Researcher: The target is adenosylmethionine decarboxylase from Planctomycetales.

Target sequence: MERGKHLLIDCRNVSRDVCLNDAAMLDAMARGAKKAGANVISQVRYHFGHNSPPGFTAVVVLDESHCSAHCYADLGMIALDVFTCGSTDPNDVLAYIREEIDLGDVFIRQVPRFVDGVELERDWETPVANLT

Starting minibinder: SEAEEAEAEVAEQEAEALEQGLPVLVVSINEEDDGEADPVFKQPGGPEAAGIFSIIQDIATESEGNPSLYRRRLRELLDRLRSQ

Here is the predicted structure of the unmutated complex.
Amino acid sequence: MERGKHLLIDCRNVSRDVCLNDAAMLDAMARGAKKAGANVISQVRYHFGHNSPPGFTAVVVLDESHCSAHCYADLGMIALDVFTCGSTDPNDVLAYIREEIDLGDVFIRQVPRFVDGVELERDWETPVANLT
Amino acid sequence: SEAEEAEAEVAEQEAEALEQGLPVLVVSINEEDDGEADPVFKQPGGPEAAGIFSIIQDIATESEGNPSLYRRRLRELLDRLRSQ
Repeated sequence: MERGKHLLIDCRNVSRDVCLNDAAMLDAMARGAKKAGANVISQVRYHFGHNSPPGFTAVVVLDESHCSAHCYADLGMIALDVFTCGSTDPNDVLAYIREEIDLGDVFIRQVPRFVDGVELERDWETPVANLT
Repeated sequence: SEAEEAEAEVAEQEAEALEQGLPVLVVSINEEDDGEADPVFKQPGGPEAAGIFSIIQDIATESEGNPSLYRRRLRELLDRLRSQ
């Protein structure tokens, strides 16, 4: 039975320019996944129209997993999600993305998948008011 | 180069749609052998882009576990949309 790792990543204090640049984010996500050893299948970005708050959704479909971002430009927030199976480490994907994109203040929750028995969810990194 | 000119034209069309307050959907397919991303589709115009996004999600769900099927279904969709 294959195991997967899921990073749920909350980014705050992200610049408006980053939260509106869906092309740069999607490219960074696809490159990051590829550098981490995943096989990229498709890439999708959807930039919101004026009937929605400004921002975008970006998704990279991987052979057995995915990486996604939902950006809220007025709030300076990104909900970034990295799920990988097999030998790909989602932390490597995130690190590669951060080489290209300033994700601001990052809060990470790592959830293991396909684990027998009861597993308590744990915060991977304590939120830091880095600028206080 | 011709690829750089095509990217610039798509970016200009995208910017114009966004200035009109229209949502923009851009999709590409990566080849199985680590080839470059395939053609980008965008469709300005309100709910049409959201509808296409929903269809892509359905294709992904229906093709779960079969990347070759997903790529084929997505390519067929994009080809039909281009011919309109």

Modeller: All structures and binding effects here are computed estimates, untested by experiment.

Researcher: For binding, is the binder mutation P67E an upgrade or a downgrade?

Modeller: A predicted downgrade. Pro67, in the binder's third helix, rests against target Ile41, and with glutamate there is no reliable bound arrangement. A charge probably suits that hydrophobic neighbor poorly. The starting design remains the parent, the best so far.

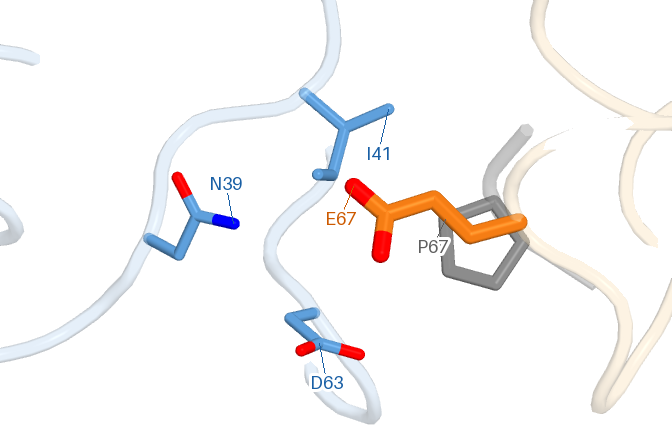
P67E with target Asn39, Ile41 and Asp63; old side chains are gray, new ones orange and target residues blue. These views use one predicted model apiece and draw its polar contacts as dashes; only those that persist from model to model count as bonds in the text.

Researcher: Should I expect Y70N+L74T to leave binding intact, or change it?

Modeller: Change it for the worse, by prediction. In the third helix, binder Tyr70 covers target Ile41, Ser42 and Val61 and hydrogen-bonds to Ser42, which binder Leu74 grazes. The variant cannot be placed confidently. Smaller polar residues may sacrifice packing, though neither mutation is isolated.

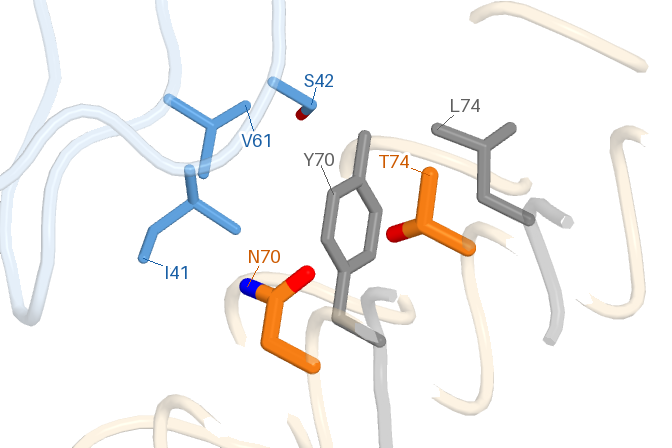
Y70N+L74T with target Ile41, Ser42 and Val61.

Researcher: Compared with the parent, does N30V+D34T improve binding?

Modeller: No, predicted binding is on a par, so the parent stays. On the binder's first strand, Val30 loses asparagine's hydrogen bond to target Gln43 but keeps the backbone bond to Ile41 and the packing against Val40 and Ile41. Binder loop position 34 makes no lasting contact either way.

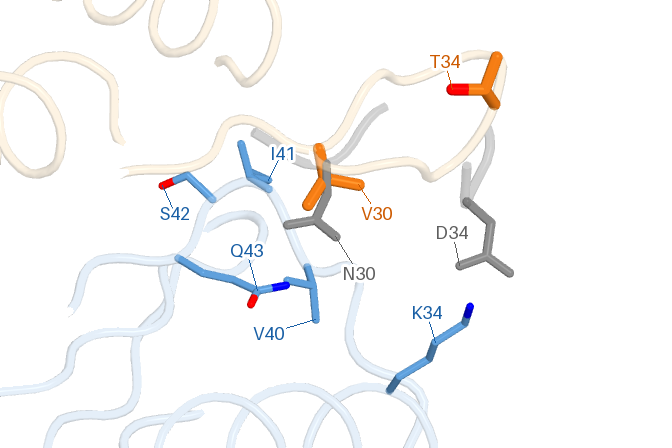
N30V+D34T with target Val40, Ile41 and Gln43.

Researcher: If L25V were built, would it beat the parent?

Modeller: Probably not; it is predicted to fall short. Leu25, on the same binder strand, leans on target Tyr46, and the variant's placement is uncertain. Valine may be too short to reach the ring.

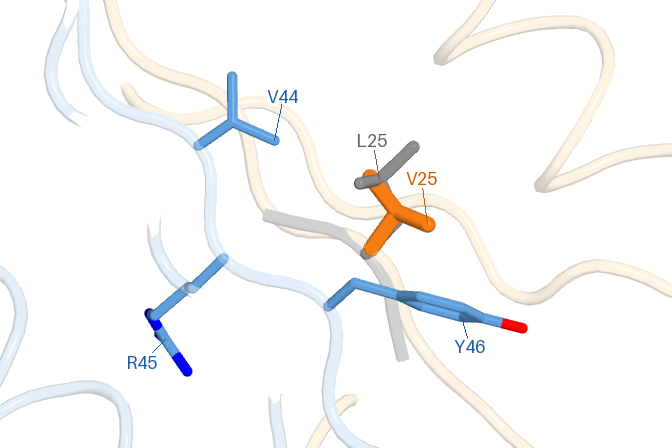
L25V with target Val44, Arg45 and Tyr46.

Researcher: Is V27H+Y70N an upgrade or a downgrade?

Modeller: A large predicted downgrade, with no dependable complex. Binder strand residue Val27 normally meets target Val44, while binder Tyr70 covers the patch around target Ile41. The drop exceeds that of Y70N+L74T, suggesting that a bulkier, polar histidine at 27 adds harm.

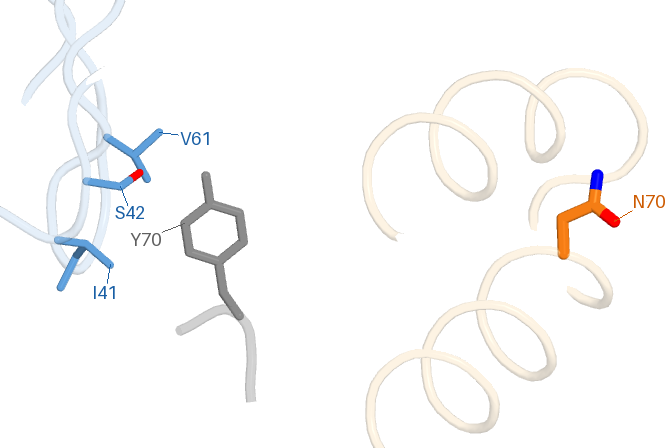
Y70N, with the variant laid onto the parent's pose, beside target Ile41, Ser42 and Val61.

Researcher: Would A49S+Y70G leave binding intact?

Modeller: No, it is expected to weaken it. Ala49, in the binder's second helix, touches target Tyr46, and serine makes that spot polar. Glycine removes binder Tyr70's ring and may loosen its helix. Either could explain why no convincing complex emerges.

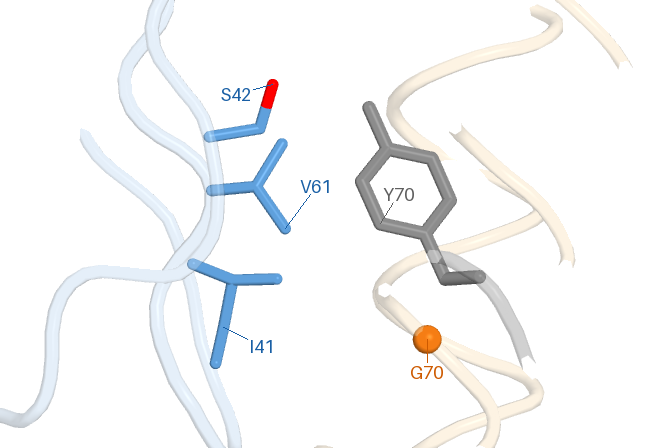
Y70G with target Ile41, Ser42 and Val61.

Researcher: Does A49P improve on the parent?

Modeller: No, modelled binding is about level, and it is not kept. Proline preserves alanine's contact with target Tyr46, perhaps because it is compact and sits early in the helix, where proline is more easily accommodated.

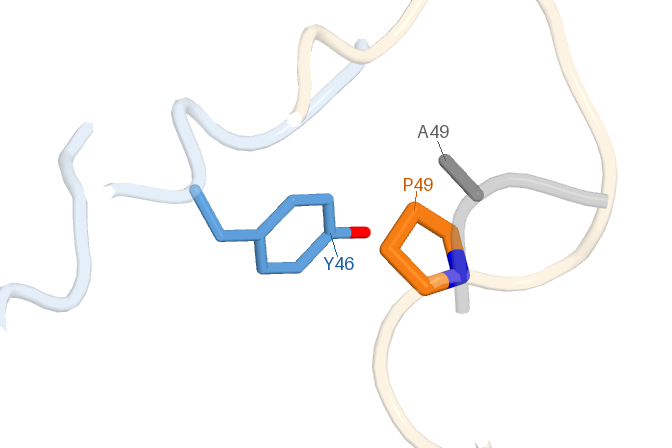
A49P with target Tyr46.

Researcher: Would an F53R variant beat the parent?

Modeller: Probably not; its computed binding is weaker. Phe53, in the binder's second helix, lies against target Val44 and Thr57. Arginine leaves the docking unresolved, plausibly because burying a charge on this largely nonpolar patch is costly.

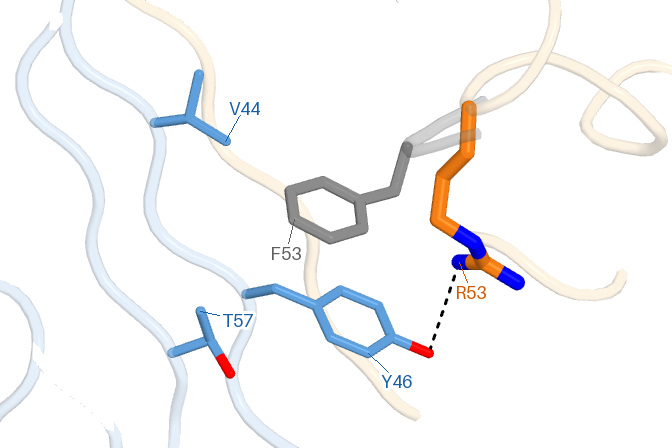
F53R with target Val44, Tyr46 and Thr57.

Researcher: Is A60H+E64I an upgrade or a downgrade?

Modeller: A predicted upgrade, and it becomes the parent. Neither original residue holds a steady contact. His60, in the binder's second helix, now reaches target Val61, while binder loop residue Ile64 has no stable partner and binder Pro67 leaves target Ile41. The added reach may help, but the credit belongs to the pair.

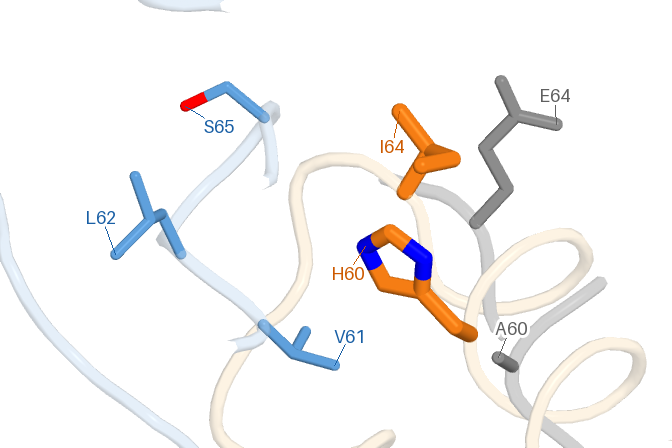
A60H+E64I with target Val61, Leu62 and Ser65.

Researcher: Should I expect P23L+N30H to change binding?

Modeller: Yes, much for the worse in the prediction, with no trustworthy placement. Binder Pro23 sits against target Tyr46 and Gly49, and binder Asn30 against target Val40, Ile41 and Gln43. They bracket the binder's pairing strand, so larger residues might disturb either end.

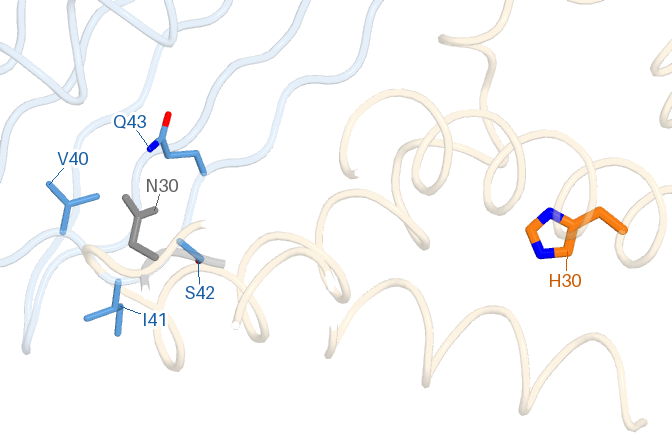
N30H, with the variant laid onto the parent's pose, beside target Val40 through Gln43.

Researcher: Does F53M improve binding over the parent?

Modeller: Yes, predicted binding improves greatly, making this the new parent. Binder Phe53 contacts target Val44, Thr57 and Val59, whereas methionine keeps only Val44. Elsewhere, the backbones of binder Pro44 and Gly46 gain hydrogen bonds to target Tyr46, and binder His60 gains one to target Asp63's backbone. A flexible side chain that is still hydrophobic may let the surrounding surfaces settle together.

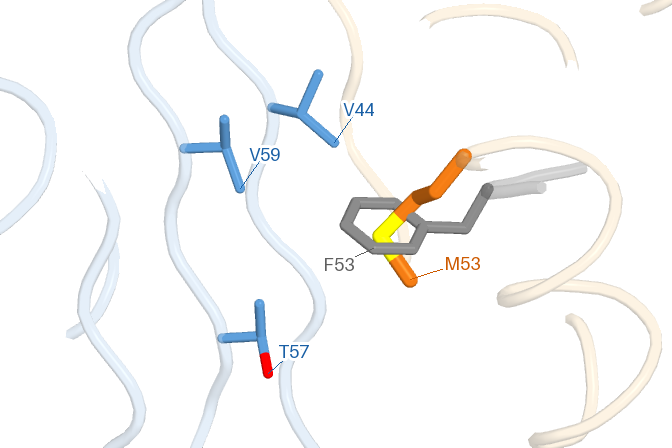
F53M with target Val44, Thr57 and Val59.

Researcher: If P23G were built, would it beat this parent?

Modeller: Probably not; it is expected to fall short. The binder's loop proline nestles against target Tyr46 and Gly49, while glycine only skims Tyr46 through Gly49. Binder Met53 picks up target Thr57, but lost packing and a floppier loop probably outweigh that.

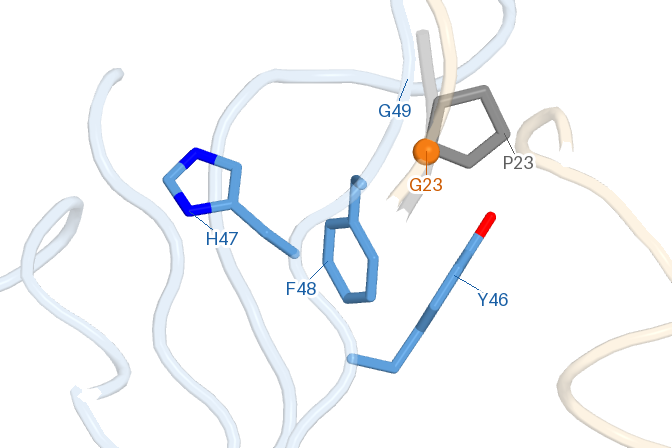
P23G with target Tyr46, His47, Phe48 and Gly49.

Researcher: Is P44A+Q57L a step up or down?

Modeller: A predicted step down. Binder loop residue Pro44 packs against target Tyr46 and hydrogen-bonds to it through the backbone; alanine does neither. Position 57, in the binder's second helix, has no steady contact before or after. That points toward the proline without isolating it.

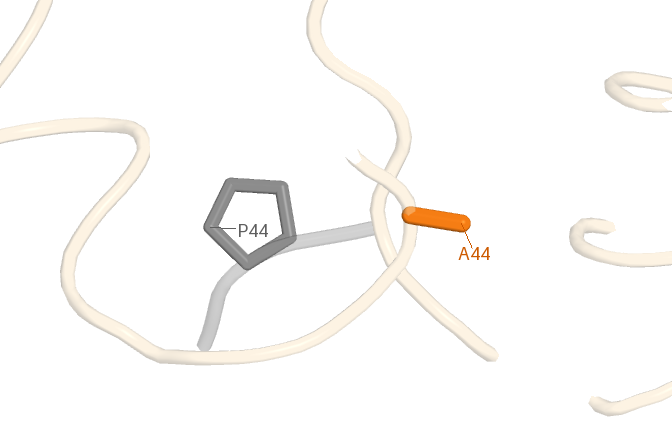
P44A, with the old binder laid onto the new pose and no target residue close enough to draw.

Researcher: Would I29V leave binding intact, or change it?

Modeller: Change it, with a large predicted loss. Both side chains, on the binder's first strand, only brush target Ile41 and Ser42, although binder Gly46 loses its bond to target Tyr46. The local contacts don't explain so large an effect.

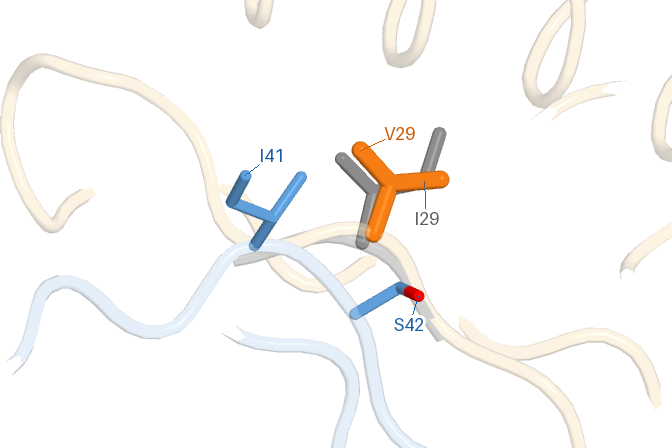
I29V with target Ile41 and Ser42.

Researcher: Does G45D bind better than the parent?

Modeller: No, they are on a par in the prediction. The binder's loop glycine grazes target Tyr46, and aspartate makes a backbone hydrogen bond to it. The extra bond brings no evident gain, and the mutation is dropped.

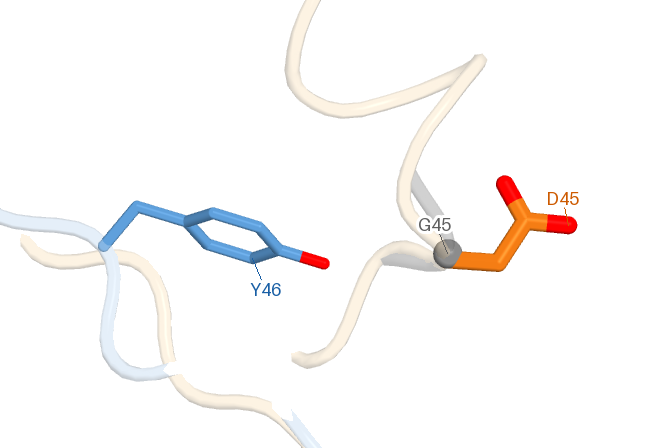
G45D with target Tyr46.

Researcher: Would H60A+I64E beat the parent?

Modeller: Probably not; this reversal is predicted to fall far short. In the parent, binder His60 contacts target Val61 and Ser65 and bonds to the backbones of Leu62 and Asp63, while binder Ile64 meets the target's Glu64. All of that disappears, as does binder Gly46's bond to target Tyr46, though binder Pro67 regains target Ile41. The pair appears to anchor this side of the interface.

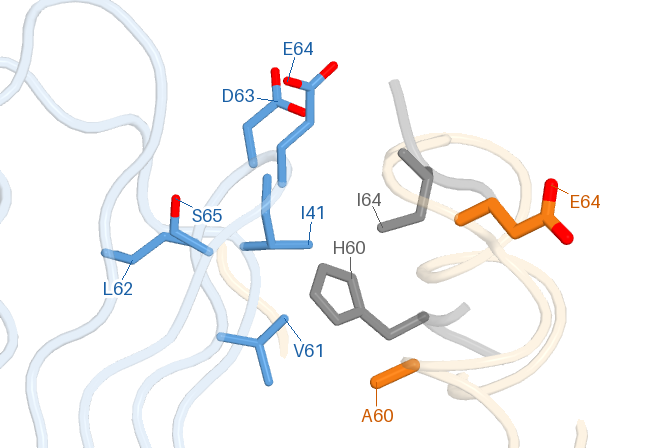
H60A+I64E with target Ile41 and Val61 through Ser65.

Researcher: Is E12A+G45D an upgrade or a downgrade?

Modeller: Neither; a predicted sideways move, so the parent stands. Position 12, in the binder's first helix, has no lasting target contact in either form. Binder Asp45 again bonds through its backbone to target Tyr46 without apparent benefit.

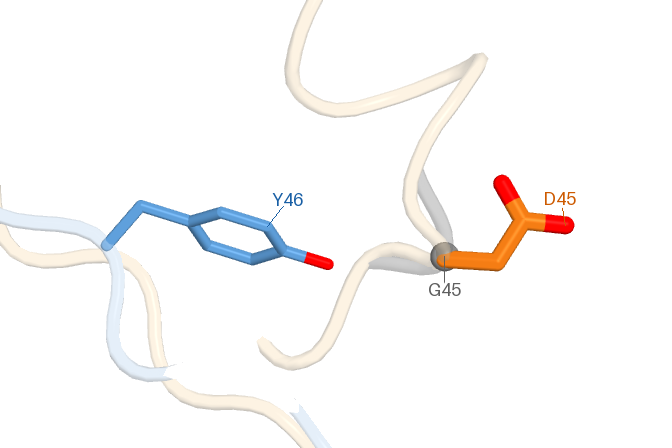
G45D, from E12A+G45D, with target Tyr46.

Researcher: Should I expect G21L+A49W to leave binding intact?

Modeller: No, computed binding is far worse, and the binder has no settled position. Binder loop residue Gly21 pairs backbone to backbone with target His50, possibly in a shape leucine resists. Tryptophan may also crowd target Tyr46 where alanine and proline fit. This trial cannot separate the two.

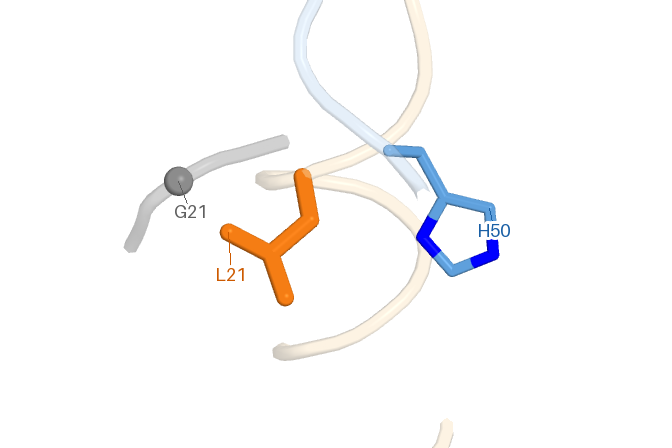
G21L with target His50.

Researcher: Does N30V+G45D improve on the parent?

Modeller: No, predicted binding is comparable, and neither mutation is kept. Binder Val30 retains the packing and the backbone bond to target Ile41, adds contact with Ser42 and loses the hydrogen bond to Gln43. Binder Asp45 bonds to target Tyr46 as before. Both N30V trials suggest the Gln43 bond is dispensable.

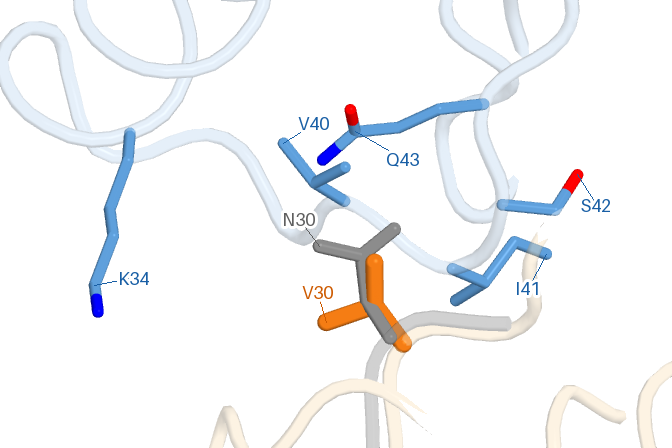
N30V with target Val40, Ile41, Ser42 and Gln43.

Researcher: Which design is best overall?

Modeller: The one carrying F53M+A60H+E64I, predicted to bind far better than the start, with a confidently modelled interface.

Its sequence: SEAEEAEAEVAEQEAEALEQGLPVLVVSINEEDDGEADPVFKQPGGPEAAGIMSIIQDIHTESIGNPSLYRRRLRELLDRLRSQ

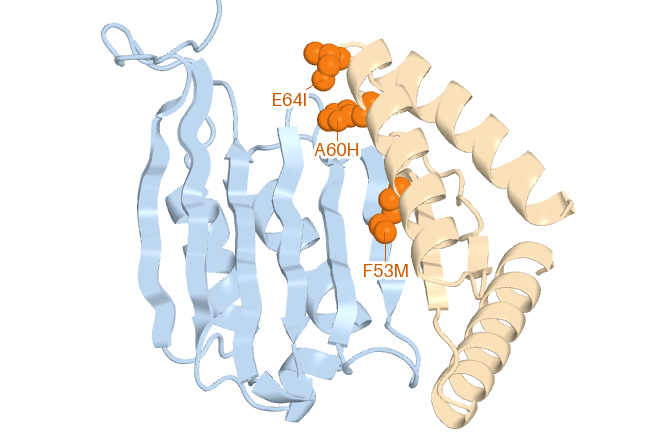
The final complex, with the target pale blue, the binder pale orange and the side chains changed from the start as orange spheres.

Researcher: What does this target want from a binder?

Modeller: The predictions favor a strand paired with the target's own, with binder Val24, Val26, Ser28 and Asn30 making backbone bonds to target His47, Arg45, Gln43 and Ile41. Along it, they favor hydrophobic Leu25, Ile29 and probably Val27. Even trimming position 25 or 29 to valine is costly, whereas position 30 accepts it.

Around target Tyr46, they favor binder Pro23, probably Pro44, and a compact residue at 49. Against target Val44, flexible, nonpolar methionine at binder position 53 outperforms phenylalanine, while arginine does worse than phenylalanine. Binder His60 and Ile64 together engage target Val61 through Ser65. Binder Tyr70 seems worth keeping for its ring and its hydrogen bond to target Ser42, though it is never changed alone.

The predictions argue against arginine at binder position 53, glutamate at 67, glycine at 23 and, less certainly, bulk at 21 or 49. An added hydrogen bond need not help, and a residue that hardly meets the target can still matter greatly.